# Designing a minibinder against a helix-turn-helix protein from Micrococcales

The site on this helix-turn-helix domain-containing protein from Micrococcales posed a problem of mixed chemistry. It combined a helix bearing both acidic and nonpolar side chains with neighbouring strands and loops rich in polar groups. A binder had to cover the nonpolar surface while replacing the hydrogen bonds to water that the polar groups would lose. All structures and binding outcomes described here were computed, and none was measured.

The target sequence was: MTDSTITVTAKRWTHGWELHIGSEDVTQVGSLAHADQQIRDYLDTMDPDVDHSQWTINLVPDQGYEEISQARQARREAEAAEALAAQKIRHVVHTMRHSRGYSITDTAALLGISRARVSQLEKGTDDLVA

The starting minibinder, of 82 residues, was: MEFKEFIKKELKELKESFEGNPGVVKGIKKFLDNIENLFKDREAAIKVLKEMLKSVEDEDEKRGLKEFVKYLFKPQGLLRNQ

Structure prediction before any mutation:
Amino acid sequence: MTDSTITVTAKRWTHGWELHIGSEDVTQVGSLAHADQQIRDYLDTMDPDVDHSQWTINLVPDQGYEEISQARQARREAEAAEALAAQKIRHVVHTMRHSRGYSITDTAALLGISRARVSQLEKGTDDLVA
Amino acid sequence: MEFKEFIKKELKELKESFEGNPGVVKGIKKFLDNIENLFKDREAAIKVLKEMLKSVEDEDEKRGLKEFVKYLFKPQGLLRNQ
């Protein structure tokens, strides 16, 4: 694919934001709300033979970027882990209750969860409470 | 210095540097002749600049012209965004 992602670093200054497109290309906006269009105008002007309309512009601040990126990734990983754990627990409850014939009480004891929780997971109603 | 007068000065210097390139000179003349309108019409200004850059085949000359275009997109330039 010819689609591309370009990372642009926003540096705050007295009257707005410098937009650093790589190491040698800089432009500016007064508000980051206009950054996407300004960056596209710059790229289209500098490389007129390339259509940049489908490029993804990843706008990041020059300060705190690593911390923000790490926090976002940690949140995505936690969400994925929670979803996987929910899937696994639901599967185990179903196996214990229906394939192995364990009681709700024994299933709850084995999994370290309440009897009410076993009943919810067994019926699949947890997703419907949302 | 008046911002318009500064840009005119830069355009005249660029014209001297590219006297052998009719495409670039034509584009600079459009800016000089219509500077008030081009300050207000980003799309028209960008179109002229694209035509100028497409007219340059030599990589060193193109790089030089690109430095002027970069200047226009900086905080003091015609194509800054407020």
């Amino acid at each position: 694919m010819t689609d591309s992602t370009i990372t642009v670093t926003a540096k705050r200054w007295t009257h707005g934001w410098e937009l650093h497109i790589g190491s040698e290309d800089v432009t500016q906006v007064g508000s980051l709300a206009h950054a996407d269009q300004q960056i596209r105008d710059y790229l289209d002007t500098m490389d007129p033979d390339v259509d940049h309309s489908q490029w993804t512009i990843n706008l990041v601040p020059d300060q705190g970027y690593e911390e923000i990126s790490q926090a976002r990734q940690a949140r995505r990983e936690a969400e994925a882990a929670e979803a996987l754990a929910a899937q696994k627990i639901r599967h185990v409850v179903h196996t214990m209750r229906h394939s192995r014939g364990y009681s709700i009480t024994d299933t709850a004891a084995l999994l370290g969860i309440s009897r009410a929780r076993v009943s919810q997971l067994e019926k699949g109603t947890d997703d419907l409470v949302a | 210095m008046e911002f318009k007068e500064f840009i005119k000065k830069e355009l005249k210097e660029l014209k001297e540097s590219f006297e052998g390139n009719p495409g670039v000179v034509k584009g600079i003349k459009k800016f000089l002749d219509n500077i008030e309108n081009l300050f207000k019409d980003r799309e028209a200004a960008i179109k002229v600049l694209k035509e100028m850059l497409k007219s340059v085949e030599d990589e060193d000359e193109k790089r030089g012209l690109k430095e002027f275009v970069k200047y226009l997109f900086k905080p003091q330039g015609l194509l800054r965004n407020q």

In the starting model, the binder's fourth and fifth helices lay against the target helix, and its C-terminal loop extended over the strands. Each design was made from, and compared with, the best obtained up to that point, called the reference.

## The loop beside the target's strands

The first substitution, Q76G, replaced a glutamine in the binder's C-terminal loop that had no lasting contact with the target. For this binder, the change was predicted to help binding. The G76 backbone formed a hydrogen bond to target Q28, while binder N81 lost one to the same residue, and binder L53 gained contact with target M46 and P48. Glycine tolerates backbone angles unfavourable to other residues, which may have let the loop settle against the strand. This design became the reference.

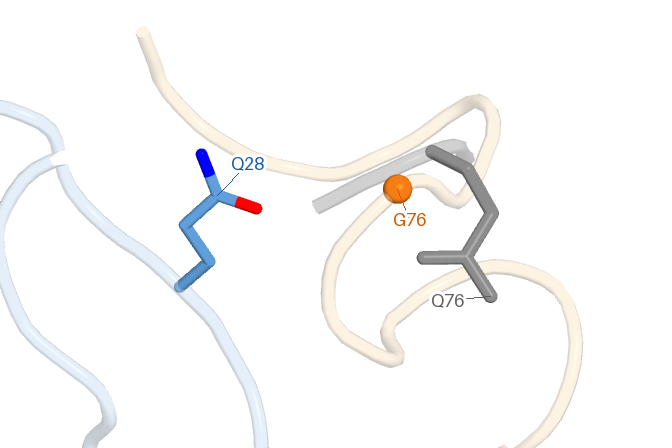
The Q76G substitution beside target Q28, with the old side chain in gray, the new one in orange and target residues in blue. Only one of the repeated predictions is pictured each time, with dashes for its possible hydrogen bonds; a bond that most other predictions lack is treated as absent in the text.

## The binder's helices and the target's acidic helix

V69A shortened a valine in the binder's fifth helix that rested against target T45 and M46. Against the target, the alanine form was predicted to perform worse than the reference. A69 still touched M46 but no longer reached T45, and binder L53 shifted from M46 to T45. A lone methyl group probably left this nonpolar patch underfilled, and valine was retained.

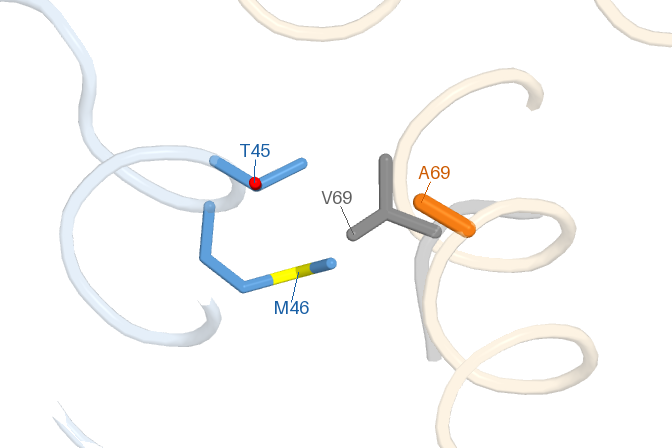
The V69A substitution with target T45 and M46.

E2S altered a glutamate in the binder's first helix, away from the interface. In this variant, the binder's modelled hold on the target was essentially unchanged. Serine made no contact either, which probably explained the indifference, and it was not adopted.

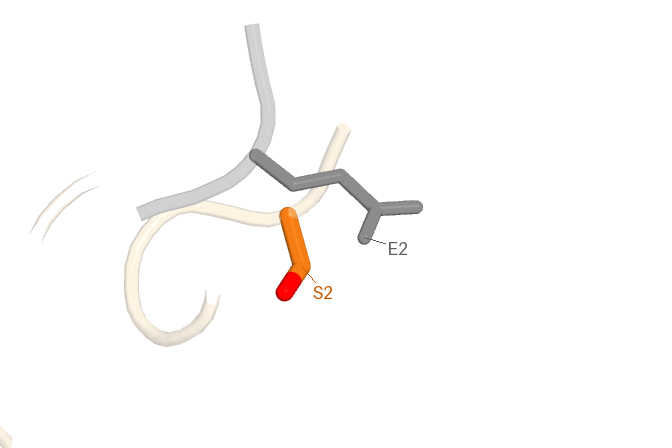
The E2S substitution, with the old binder laid onto the new pose and no target residue close enough to be drawn.

K66L replaced a lysine in the binder's fifth helix that lay against target M46 and formed a salt bridge with target D47. There was reason to expect weaker binding from this design. Leucine kept the M46 contact but could not pair with D47, and binder L53 lost contact with target M46 and P48. Nonpolar contact alone seemed insufficient beside the aspartate, and leucine was set aside.

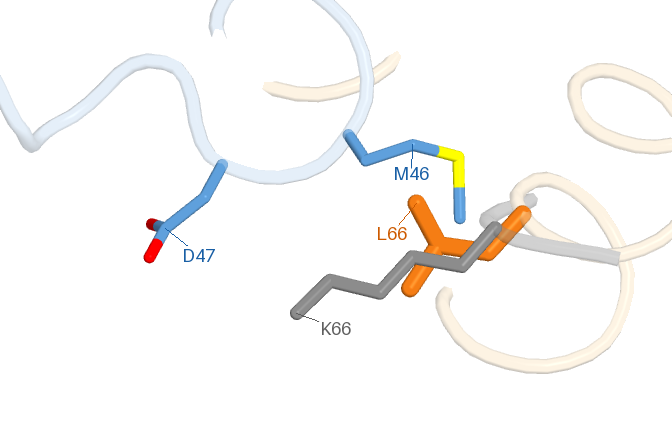
The K66L substitution with target M46 and D47.

K66R exchanged the same lysine, with its M46 and D47 contacts, for arginine. The variant was predicted to bind about as tightly as the reference. Arginine preserved both interactions and added a hydrogen bond to the backbone of target M46, without evident benefit. Taken with the leucine result, this suggested that the position needed a positive charge on a long aliphatic stem, which either basic residue could supply. Lysine stayed.

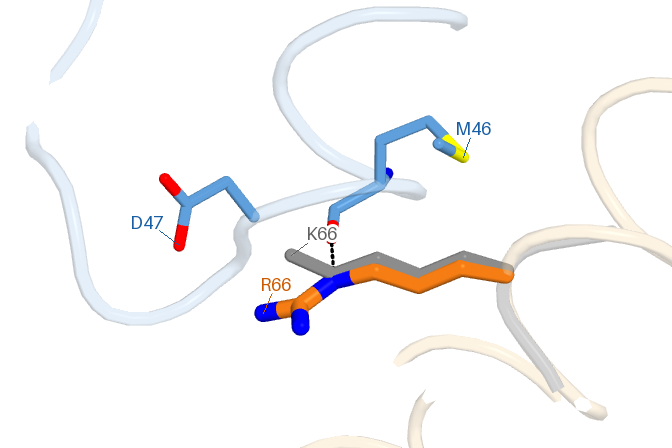
The K66R substitution with target M46 and D47.

K50H changed a lysine in the binder's fourth helix that stretched across target D44, T45 and P48. Relative to the reference, the computed outcome was negative for binding. Histidine touched P48 and hydrogen-bonded to the D44 backbone, but lost the lysine's packing against D44 and T45. Elsewhere, binder K70 separated from target Y42, and binder N81 lost a hydrogen bond to target H34. A shorter, mostly neutral ring was probably a poor match for this acidic surface, and it was not kept.

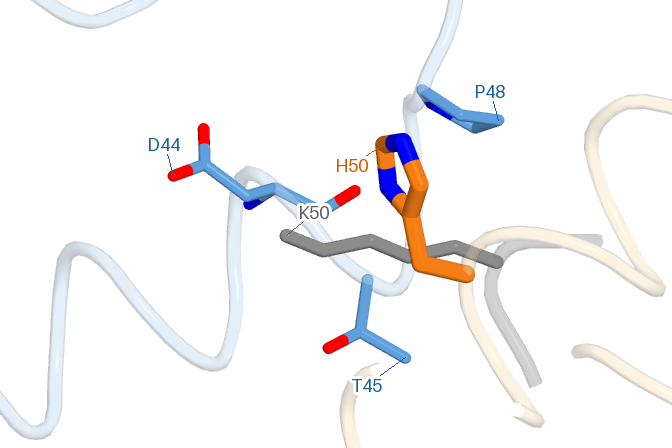
The K50H substitution with target D44, T45 and P48.

## The binder's tail and the centre of the site

Q82E converted the binder's terminal glutamine, which only grazed target G30, into glutamate. The substitution was predicted to be neutral for binding. E82 made a backbone hydrogen bond to target H34 and binder K74 gained one to target Q28, but the backbone pairing of binder N81 with Q28 disappeared. The loop appeared to have traded comparable interactions, and the reference stood.

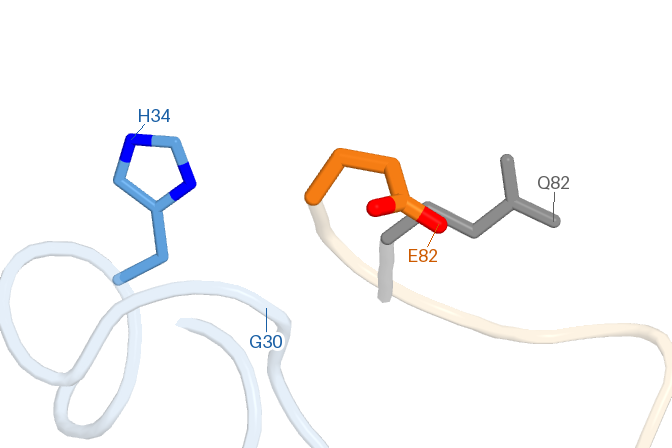
The Q82E substitution with target G30 and H34.

L79V shortened a leucine in the binder's loop whose backbone hydrogen-bonded to target Q38. The valine form performed on a par with the reference in the calculations. The bond to Q38 survived amid small rearrangements elsewhere. Because that bond used the main chain, a smaller aliphatic residue could plausibly serve equally well. Leucine was retained.

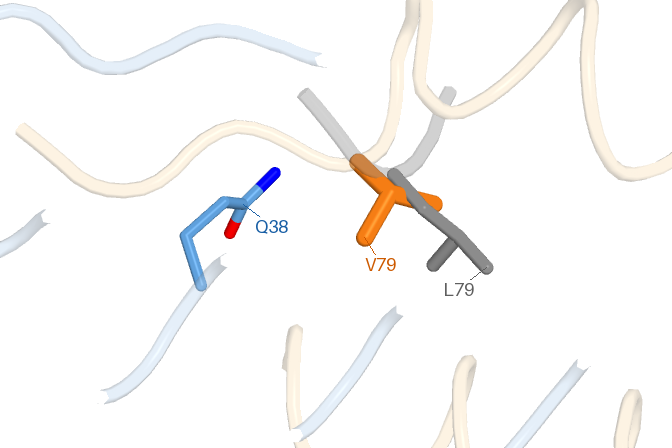
The L79V substitution with target Q38.

V69I added a carbon to the binder valine lying against target T45 and M46. In this variant, the predicted hold on the target was weaker. Isoleucine touched both residues, and the only loss was a distant hydrogen bond between binder N81 and target H34, so the contacts offered little explanation. Since alanine had also fared worse, the space may have been closely matched to valine, which remained in place.

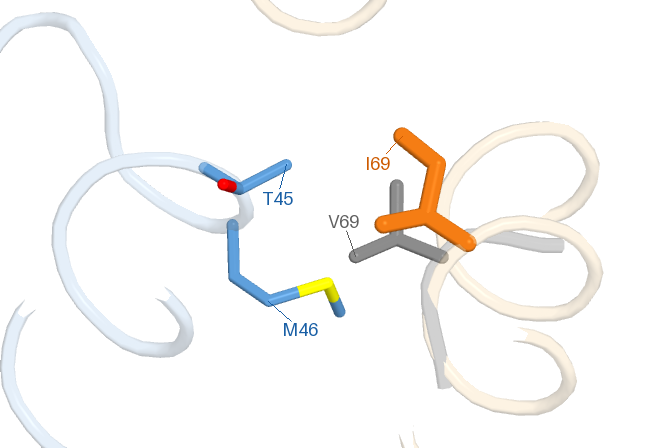
The V69I substitution with target T45 and M46.

## The fourth helix

R42Y/L53M changed two residues in the binder's fourth helix. R42 had hydrogen-bonded to target Q38 and formed a salt bridge with target D41, while L53 had rested against target M46 and P48. There was reason to expect stronger binding from the pair, and the design became the reference.

The new tyrosine gave up the salt bridge but hydrogen-bonded to both Q38 and D41 and lay against D41. Methionine kept the leucine's partners. In the binder's loop, K74 and G77 gained backbone hydrogen bonds to target Q28 and P75 reached target E18, although N81 lost contacts with target Q28 and V29. The tyrosine's combination of ring and hydroxyl, the methionine's flexibility or the reseated loop could each have contributed, but neither substitution was tested alone.

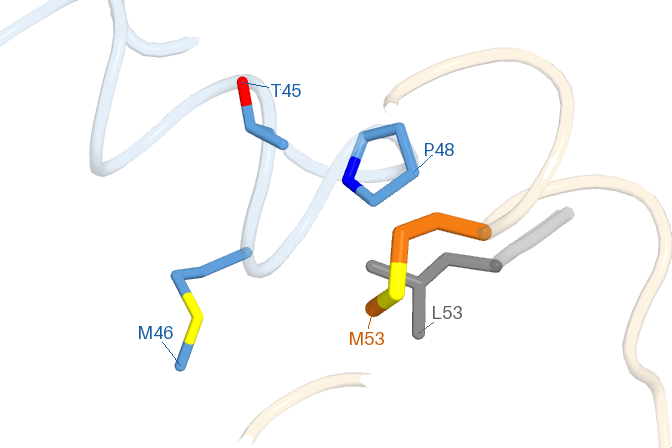
The L53M substitution with target T45, M46 and P48.

M53F placed an aromatic ring where the binder's methionine met target M46 and P48. This design was predicted to bind far more loosely than the reference. Phenylalanine lost both partners and touched target T45 instead, while binder K54 also parted from P48. The end of the target helix had accommodated leucine and methionine, so the broad, rigid ring probably could not fit in the same way. Methionine was kept.

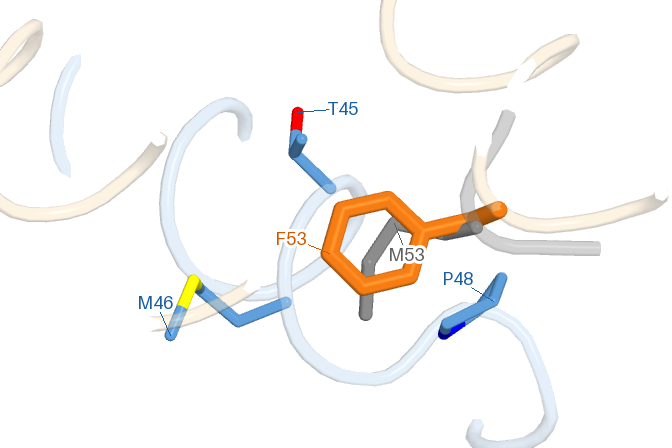
The M53F substitution with target T45, M46 and P48.

## The C-terminal loop

P75Q replaced a binder proline nestled among target W13, E18, V26, T27 and Q28. The computed outcome was strongly negative for binding. Glutamine found no stable partner, and the backbone hydrogen bonds from binder G76 and G77 to target Q28 were lost, as was that from binder L79 to target Q38. The few contacts gained nearby did not compensate. Proline probably both filled a shallow hollow and held the loop in a shape that presented its backbone to the target, and it was retained.

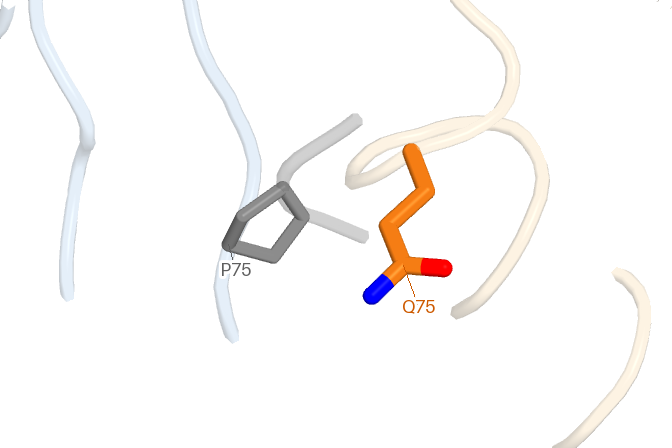
The P75Q substitution, with the old binder laid onto the new pose and no target residue close enough to be drawn.

L79Y enlarged the binder leucine whose main chain bonded to target Q38. For this binder, the substitution was predicted to hinder binding severely. The Q38 bond persisted, but binder N81 moved towards target Q37, Q38 and D41, binder Y42 lost its contacts with D41, and binder K70 lost a salt bridge with target D25. Given that valine had been tolerated, the tyrosine's bulk may have displaced the tail and disturbed neighbouring interactions. The design was dropped.

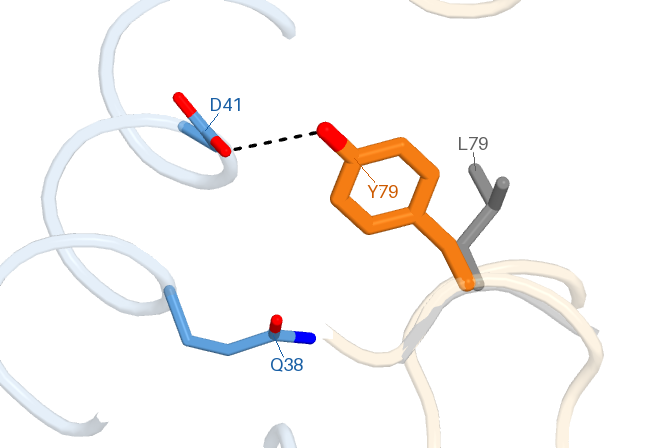
The L79Y substitution with target Q38 and D41.

G77A added a methyl group to a binder glycine whose backbone hydrogen-bonded to target Q28. The alanine form was predicted to perform far worse than the reference. A77 no longer engaged the target, and the disturbance spread to the helices, where binder L49 and V69 left target T45 and binder K70 left target Y42. The turn probably required either a conformation favourable only to glycine or a close approach with no room for a side chain. Glycine stayed.

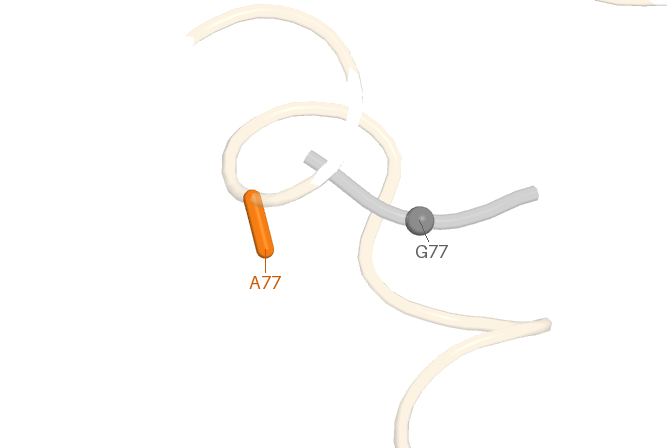
The G77A substitution, with the old binder laid onto the new pose and no target residue close enough to be drawn.

## Charged residues at and beyond the interface

K50R replaced the binder lysine that, in the current reference, touched only target D44. In this variant, the modelled hold on the target was stronger. Arginine lay along target D44 and T45, hydrogen-bonded to T45 and formed a salt bridge with target D41, although binder E43 now sat near D41, a potential source of repulsion. Its long reach and guanidinium group probably engaged this acidic face better than lysine or histidine could. The design became the reference.

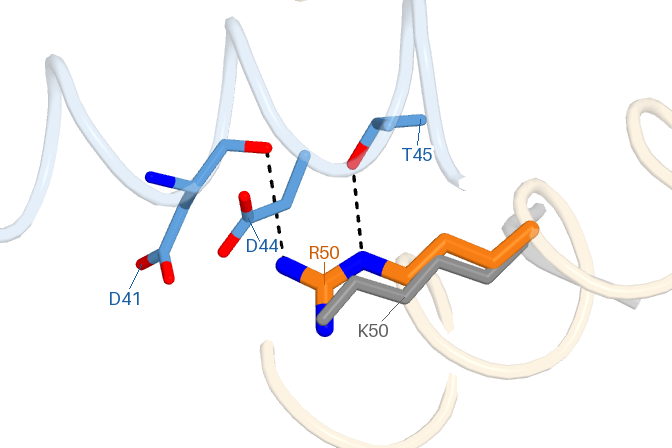
The K50R substitution with target D41, D44 and T45.

R80T shortened an arginine in the binder's loop that lay across target Q28 and V29 and hydrogen-bonded to the backbone of target H15. There was reason to expect weaker binding. Threonine kept only the Q28 contact, and binder K74 and G77 lost their backbone bonds to that residue. New polar contacts from binder K70 and Q82 did not make up the difference. Arginine, which was retained, seemed to tether the loop by reaching across to H15.

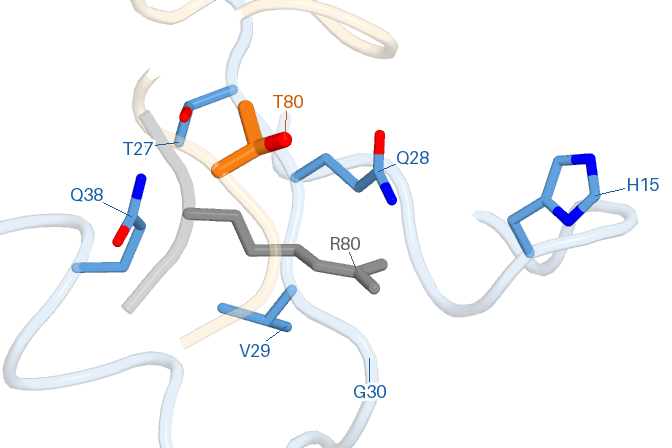
The R80T substitution with target H15, T27, Q28, V29, G30 and Q38.

K15I replaced a lysine in the binder's first helix that did not engage the target. The variant was predicted to bind more loosely and was not kept. Isoleucine made no target contact either, and the only loss was the hydrogen bond between binder R50 and target T45. The contacts did not explain how so remote a change had this effect.

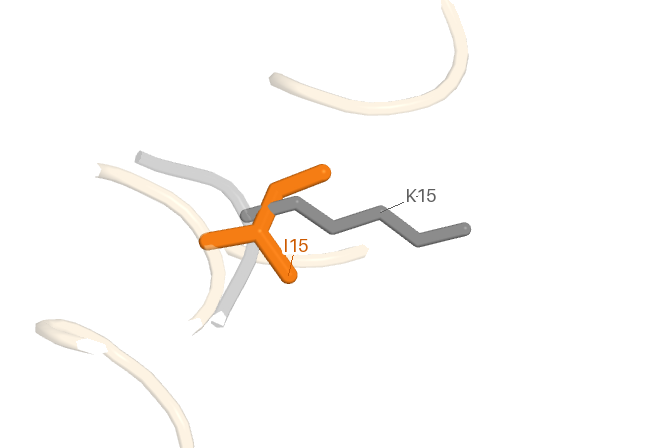
The K15I substitution, with no target residue close enough to be drawn.

E19K/K30E reversed two charges on the binder, one in a loop and one in the second helix, both clear of the target. The computed effect on binding was flat. Neither new residue reached the target and the net charge was preserved, which plausibly accounted for the result. The reference was unchanged.

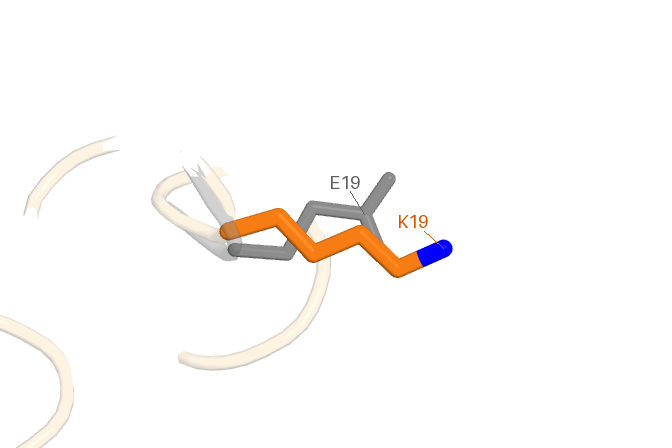
The E19K substitution, with no target residue close enough to be drawn.

## What the target wanted from a binder

The best design overall carried R42Y/K50R/L53M/Q76G. It was predicted to bind far better than the starting design, and its interface was modelled with confidence.

Its sequence was: MEFKEFIKKELKELKESFEGNPGVVKGIKKFLDNIENLFKDYEAAIKVLREMMKSVEDEDEKRGLKEFVKYLFKPGGLLRNQ

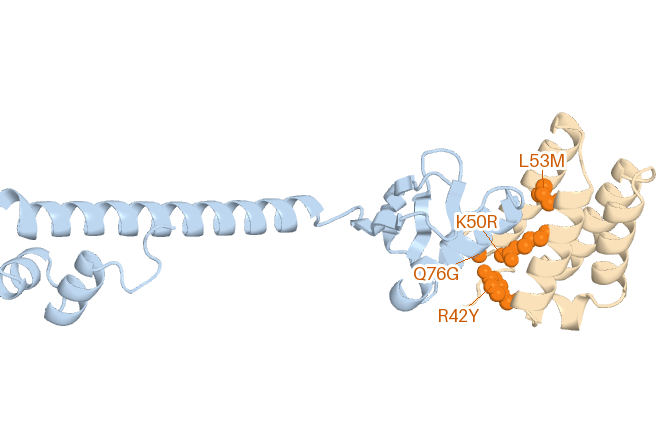
The final complex, with the target in pale blue, the binder in pale orange and the side chains that differ from the start as orange spheres.

Along the target helix, the predictions favoured long basic side chains facing the aspartates: arginine at binder position 50 for target D41, and lysine or arginine at binder position 66 for target D47. The patch formed by target T45, M46 and P48 was best served by closely fitting nonpolar residues, with valine at binder position 69 and methionine or leucine at 53. Binder Y42 bridged target Q38 and D41, although its benefit was seen only together with M53. Binder I46, L49, K54, K70 and F73 also lined the interface but were never varied.

At the target's strands, the predictions favoured a loop able to bring its backbone against target Q28. This called for proline at binder position 75, glycines at 76 and 77, a modest aliphatic residue at 79, and arginine at 80 to reach target H15.

The largest predicted penalties came from aromatic bulk at binder positions 53 and 79, and from replacing the binder's P75 or G77. The predictions also argued against resizing binder V69 or giving up the long basic residues at 50, 66 and 80. Substitutions away from the interface brought no predicted gain, and K15I suggested that they could still carry a cost.